# Substitutions in a nanobody against a Synergistales cell division protein

The target was a cell division protein from Synergistales, possibly a single domain of it.

Target sequence: MKNPGSDHRAIVLGEQIFVDLWALLGFEGVVCEDPSSVGEILKTLLDGSVSLVVVEEGWFEKVPEFVRNRLSKMQKPVWVAFPGLKSSLG

Starting nanobody, numbered sequentially along the chain: QVQLVESGGGSVQAGGSLRLSCVASGDTSSILVAGWFRQAPGKEREGVAALLTREGGTYYADSVKGRFTVSLDNAKNTVYLQMNSLKPEDTALYYCAALAPLSGDSSGGGKSPYWGQGTQVTVSA

Every structure and binding outcome here comes from computational prediction rather than measurement.

## CDR2 and the neighboring loops

The first design carried L52V in CDR2, and it was predicted to bind the target far worse than the starting nanobody. Binder Leu52 had rested against target Phe27 and the target's own Leu52. With valine, the complex could not be modelled reliably. The shorter side chain, branched close to the backbone, may have lacked the reach this site needed.

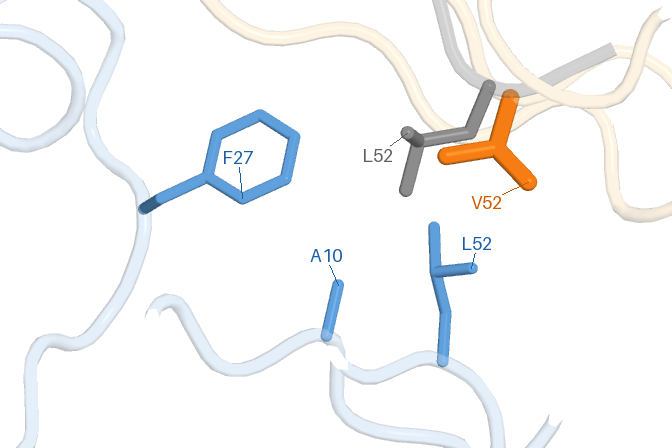
L52V near target Ala10, Phe27 and Leu52, with the old side chain gray, the new one orange and target residues blue. Throughout, dashed lines are the polar contacts of just the one model drawn; the text goes by what most predictions agree on, which may be fewer bonds.

The next design paired E55Y in CDR2 with P101A in CDR3, and its predicted affinity decreased sharply. Binder Glu55 had lain against target His8 and hydrogen-bonded to Ser51, while binder Pro101 only grazed the target strand from Val78 to Val80. No dependable binding arrangement emerged. Losing a polar contact or a loop-stiffening proline could each have been responsible.

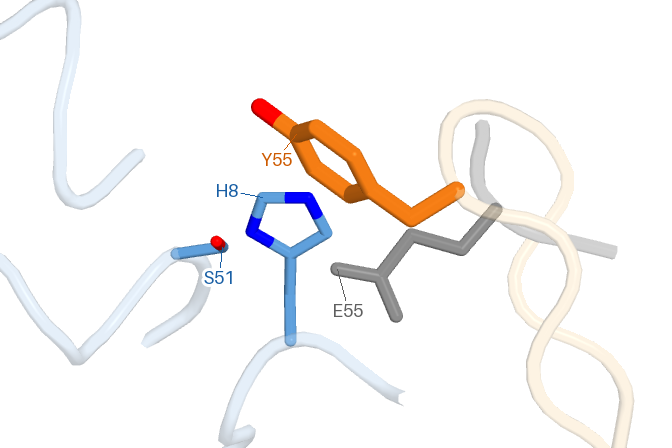
E55Y beside target His8 and Ser51.

For the binder carrying V33T in CDR1 and P113L in CDR3, predicted association was strongly disfavored relative to the starting design. Binder Val33 had contacted target Trp22 and Leu52, and binder Pro113 had brushed target Pro83. The variant's placement was uncertain. Threonine brought a hydroxyl to a nonpolar patch and leucine removed a backbone constraint, but their effects could not be separated.

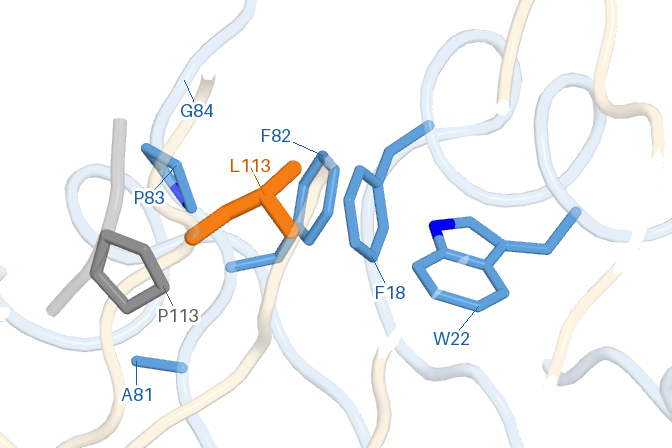
P113L laid onto the earlier design's pose, near target Trp22, Phe82 and Pro83.

With L52E in place, predicted binding rose, and this design became the current lead. Binder Glu52 gave up target Phe27 but still touched target Leu52 and formed a hydrogen bond to His8. Elsewhere, binder Tyr60 gained a backbone hydrogen bond with target Leu25, and binder Pro113 met target Glu57. Glutamate probably supplied the reach that valine lacked, along with a polar tip.

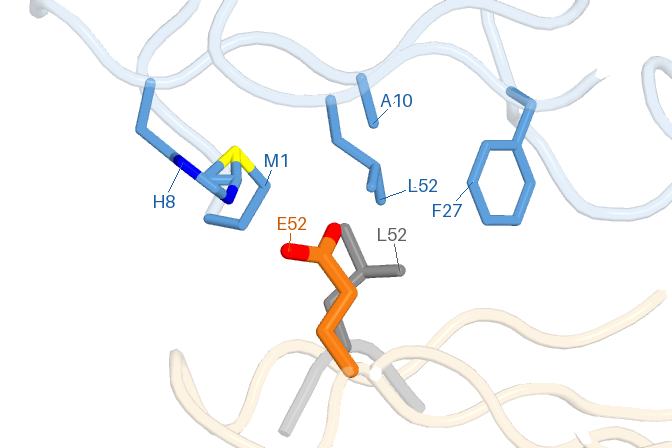
L52E among target His8, Phe27 and Leu52.

## Across the three binding loops

S103F in CDR3 seemed binding-neutral in the prediction, so it was not kept. Binder Ser103 had only skimmed target Ser72, whereas phenylalanine settled against Phe60, Leu71, Ser72 and Trp79. Binder Tyr95 also reached target Leu89. However, binder Ala50 left target Phe27 and binder Pro113 left target Glu57, which may have offset those gains.

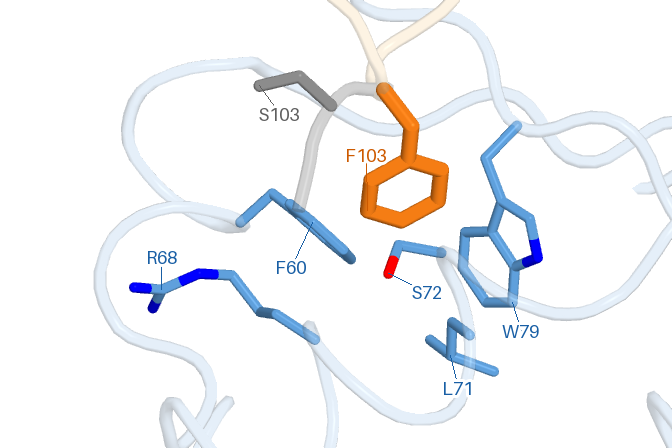
S103F beside target Phe60, Leu71, Ser72 and Trp79.

The predicted outcome of combining L32V in CDR1 with G57R in CDR2 was an improvement, and both entered the current lead. Binder Val32 touched target Val78 and Val80 more lightly than leucine had. Binder Gly57 had made no lasting contact, but arginine lay against target His8 and hydrogen-bonded to its backbone. That new link was a plausible contributor, although neither substitution was tested alone.

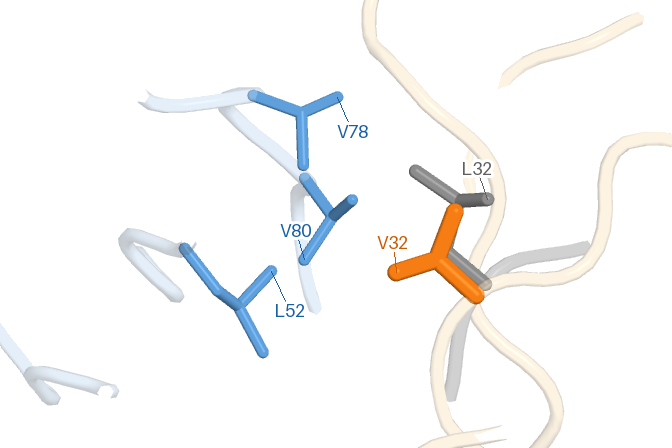
L32V near target Leu52, Val78 and Val80.

A design with E55S and Y59M, both in CDR2, was predicted to bind worse than the current lead. Binder Ser55 lost the contact glutamate had made with target His8. Binder Tyr59 had covered target Leu25, Gly26 and Phe27, while methionine held only Phe27. New contacts elsewhere, including binder Leu99 with target Val54, apparently did not compensate for this looser hold on the target's loops.

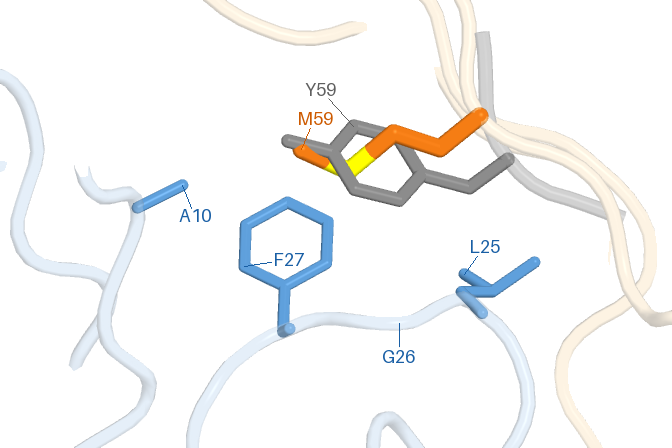
Y59M near target Leu25, Gly26 and Phe27.

With L99F in CDR3, predicted affinity increased, making this design the current lead. Binder Phe99 kept leucine's contacts with target Val80 and Phe82 and added Ala81, suggesting that the broad ring suited this nonpolar strand. Other contacts shifted as well: binder Val33 reached target Phe82 as binder Trp115 left it, and binder Arg57 hydrogen-bonded to target Ser51.

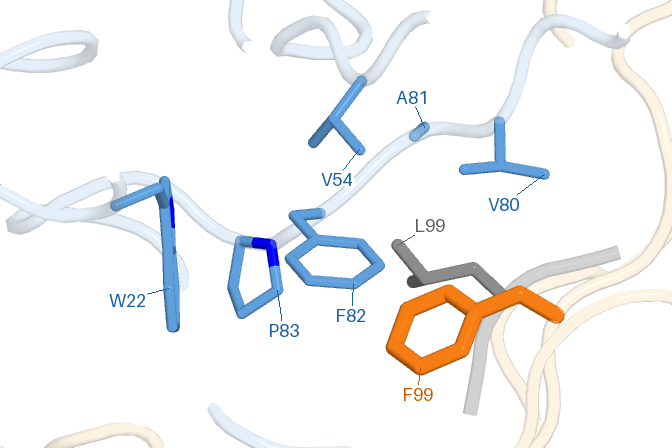
L99F against target Val80, Ala81 and Phe82.

For the binder carrying V33L in CDR1, predicted association was on par with the current lead, and valine stayed. Both side chains touched target Leu52 and Phe82, so the extra carbon found no new partner in this setting.

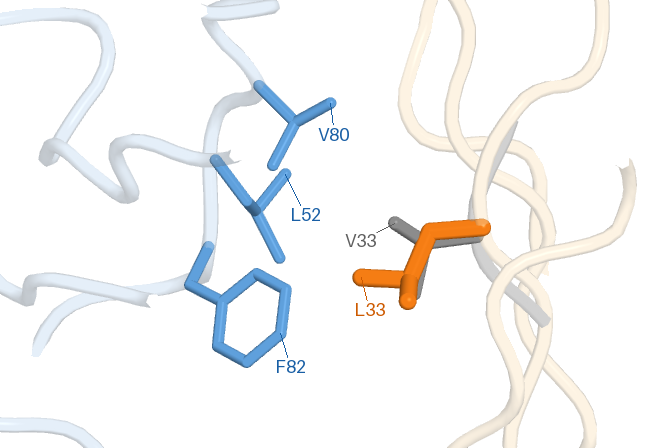
V33L near target Leu52, Val80 and Phe82.

## CDR3 and the nonpolar face

With F99L and S107G together in CDR3, predicted binding fell. Binder Leu99 lost target Ala81, kept Val80 and Phe82, and picked up Trp22 and Val54. Binder Ser107 had lacked a stable contact, and glycine only brushed target Glu61. The hydrogen bond from binder Arg57 to target Ser51 also disappeared. These mixed changes gave no clear explanation, though glycine may have made the loop costlier to order.

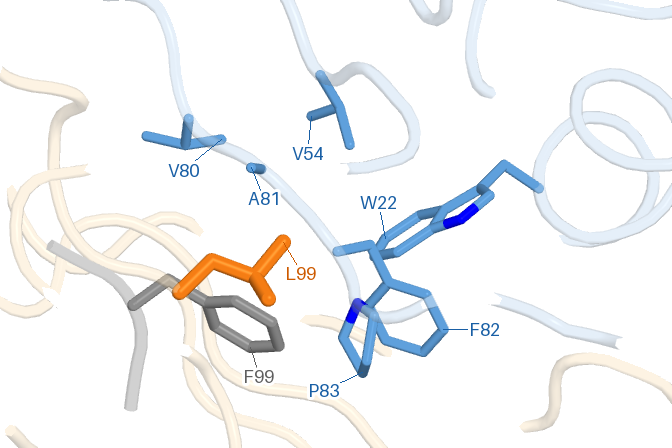
F99L among target Trp22, Val54, Val80 and Phe82.

L102F with D105Q, also in CDR3, seemed to hurt predicted binding severely. Binder Phe102 retained leucine's contacts with target Phe60, Trp79, Val80 and Ala81, including the backbone hydrogen bond to Trp79, and added Val55. Binder Asp105 had lightly touched target Glu65, Arg68 and Asn69, but glutamine made no persistent contact, and binder Gly104 lost its backbone hydrogen bond to target Arg68. Either the bulkier ring or the lost negative charge might have unsettled the loop.

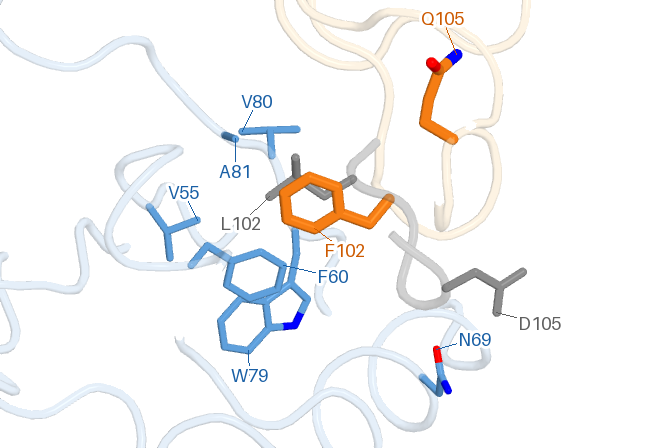
L102F and D105Q near target Val55, Phe60, Asn69 and Trp79.

The predicted outcome of S103F, now tried alongside binder Phe99, was essentially no change, and the current lead stood. The ring again nestled against target Phe60, Leu71, Ser72 and Trp79, where serine had made only glancing contact. Neighboring binder Gly104 lost backbone hydrogen bonds to target Arg68 and Ser72, so the added packing may have been paid for in polar contacts.

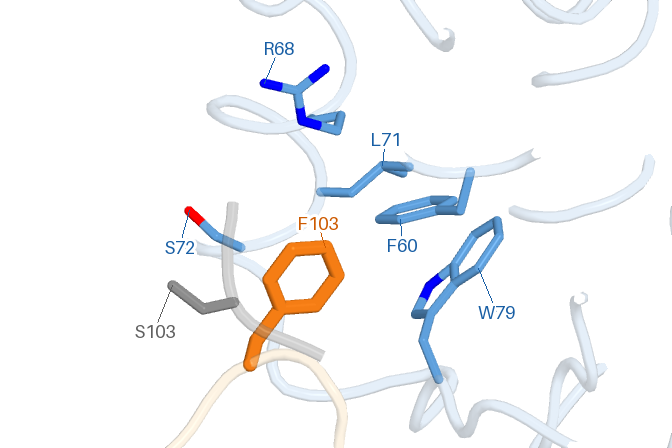
S103F near target Phe60, Arg68, Leu71, Ser72 and Trp79.

The V33W design was predicted to bind far worse than the current lead. Binder Val33 had fitted against target Leu52 and Phe82, but tryptophan yielded no trustworthy model of the complex. Since leucine had been tolerated here, the much larger, rigid indole probably exceeded the available space.

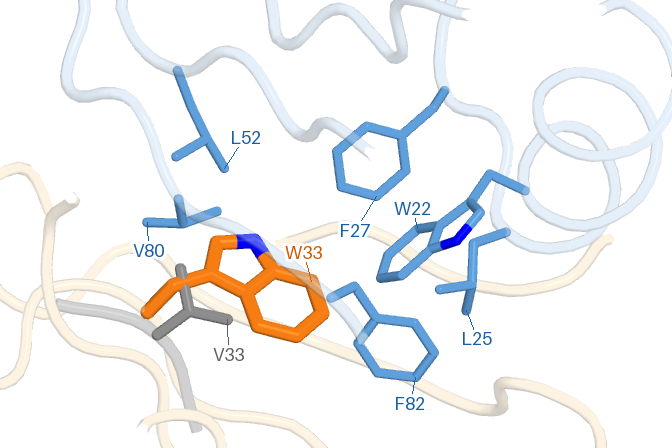
V33W among target Trp22, Phe27, Leu52 and Phe82.

## The His8 loop and the central strands

With V32T in CDR1 and R57Y in CDR2, predicted affinity was maintained, and neither was adopted. Binder Thr32 contacted target Val78 just as the similarly shaped valine had. Binder Tyr57 still lay against target His8 but lacked arginine's hydrogen bonds to the His8 backbone and Ser51. Binder Glu52 regained a hydrogen bond to target His8, perhaps making up the difference.

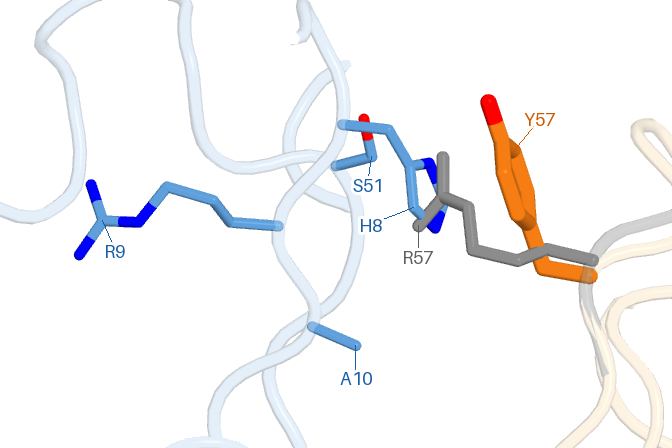
R57Y near target His8, Arg9, Ala10 and Ser51.

For the binder carrying L102A in CDR3, predicted association was disfavored relative to the current lead. Binder Ala102 kept the backbone hydrogen bond with target Trp79 and still touched Phe60 and Val80, but no longer packed against Trp79 or Ala81. This suggested that leucine's nonpolar bulk mattered in addition to the backbone pairing.

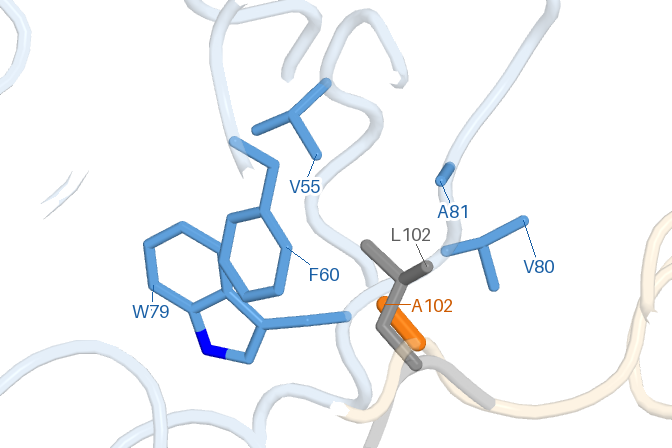
L102A beside target Phe60, Trp79, Val80 and Ala81.

With F99L and S103F together in CDR3, predicted binding rose, and the pair passed into the current lead. Binder Leu99 held target Val80 and Phe82 while releasing Ala81, and binder Phe103 engaged target Phe60, Leu71, Ser72 and Trp79. Binder Pro113 now rested on target Phe82 and Pro83, and binder Tyr59 recovered target Gly26, although binder Val33 left target Phe82. S103F alone had been neutral and F99L had lost ground when paired with S107G, so the benefit probably depended on the surrounding residues.

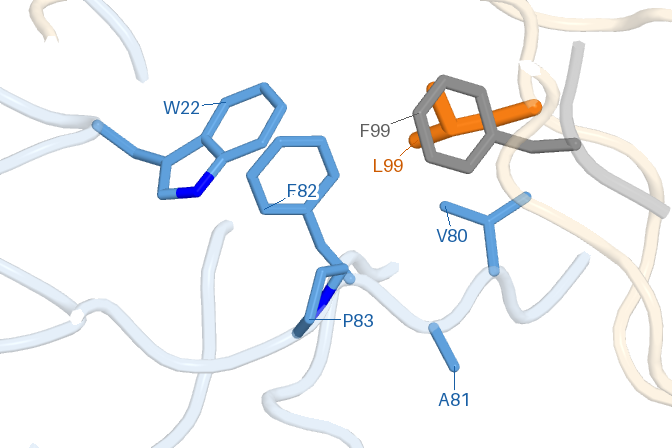
F99L near target Val80, Ala81, Phe82 and Pro83.

V33L, tried in this new background, seemed to help predicted binding and was kept. Binder Val33 had been touching only target Leu52, whereas leucine also reached Trp22 and Phe27. The same substitution had been neutral earlier, suggesting that the intervening CDR3 changes left room the longer side chain could usefully fill.

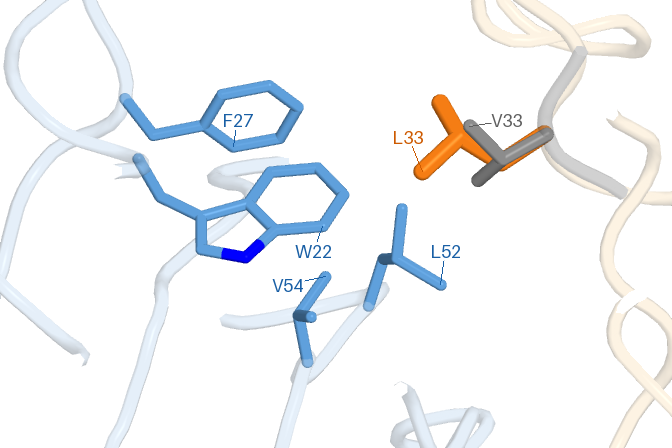
V33L among target Trp22, Phe27, Leu52 and Val54.

## The assembled interface

The best design overall was this last one, carrying L32V, V33L, L52E, G57R and S103F, with position 99 back at its original leucine. It was predicted to bind far better than the starting nanobody, through a confidently modelled interface.

Final sequence: QVQLVESGGGSVQAGGSLRLSCVASGDTSSIVLAGWFRQAPGKEREGVAALETREGRTYYADSVKGRFTVSLDNAKNTVYLQMNSLKPEDTALYYCAALAPLFGDSSGGGKSPYWGQGTQVTVSA

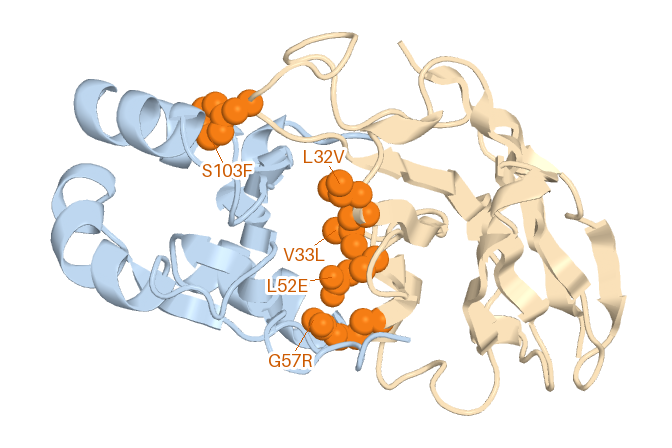
The final complex, with the target pale blue, the binder pale orange and side chains that differ from the start as orange spheres.

The predictions favored a largely nonpolar grip by CDR3. Binder Leu102 packed against target Phe60, Trp79 and Ala81 while pairing with the Trp79 backbone, and binder Phe103 covered the adjoining patch at target Leu71 and Ser72. Position 99 accepted leucine or phenylalanine against target Val80 and Phe82, with leucine in the best combination. Binder Phe37, Pro113 and Trp115 also gathered around target Phe82. In CDR1, a medium aliphatic side chain at position 33 suited target Trp22, Phe27 and Leu52, while position 32 appeared more permissive.

In CDR2, the predictions favored long, polar side chains near target His8: Glu52, Glu55 and Arg57, though tyrosine was tolerated at 57 alongside V32T. Binder Tyr59 spanned target Leu25 to Phe27, beside the backbone hydrogen bond from binder Tyr60 to target Leu25.

The clearest substitutions to avoid were valine at 52, tryptophan at 33 and alanine at 102. The pairs E55Y/P101A, V33T/P113L, E55S/Y59M, F99L/S107G and L102F/D105Q were also disfavored, without either member being singled out. Added contacts did not always improve predicted binding, and the models favored side chains that fitted their binder neighbors as well as the target.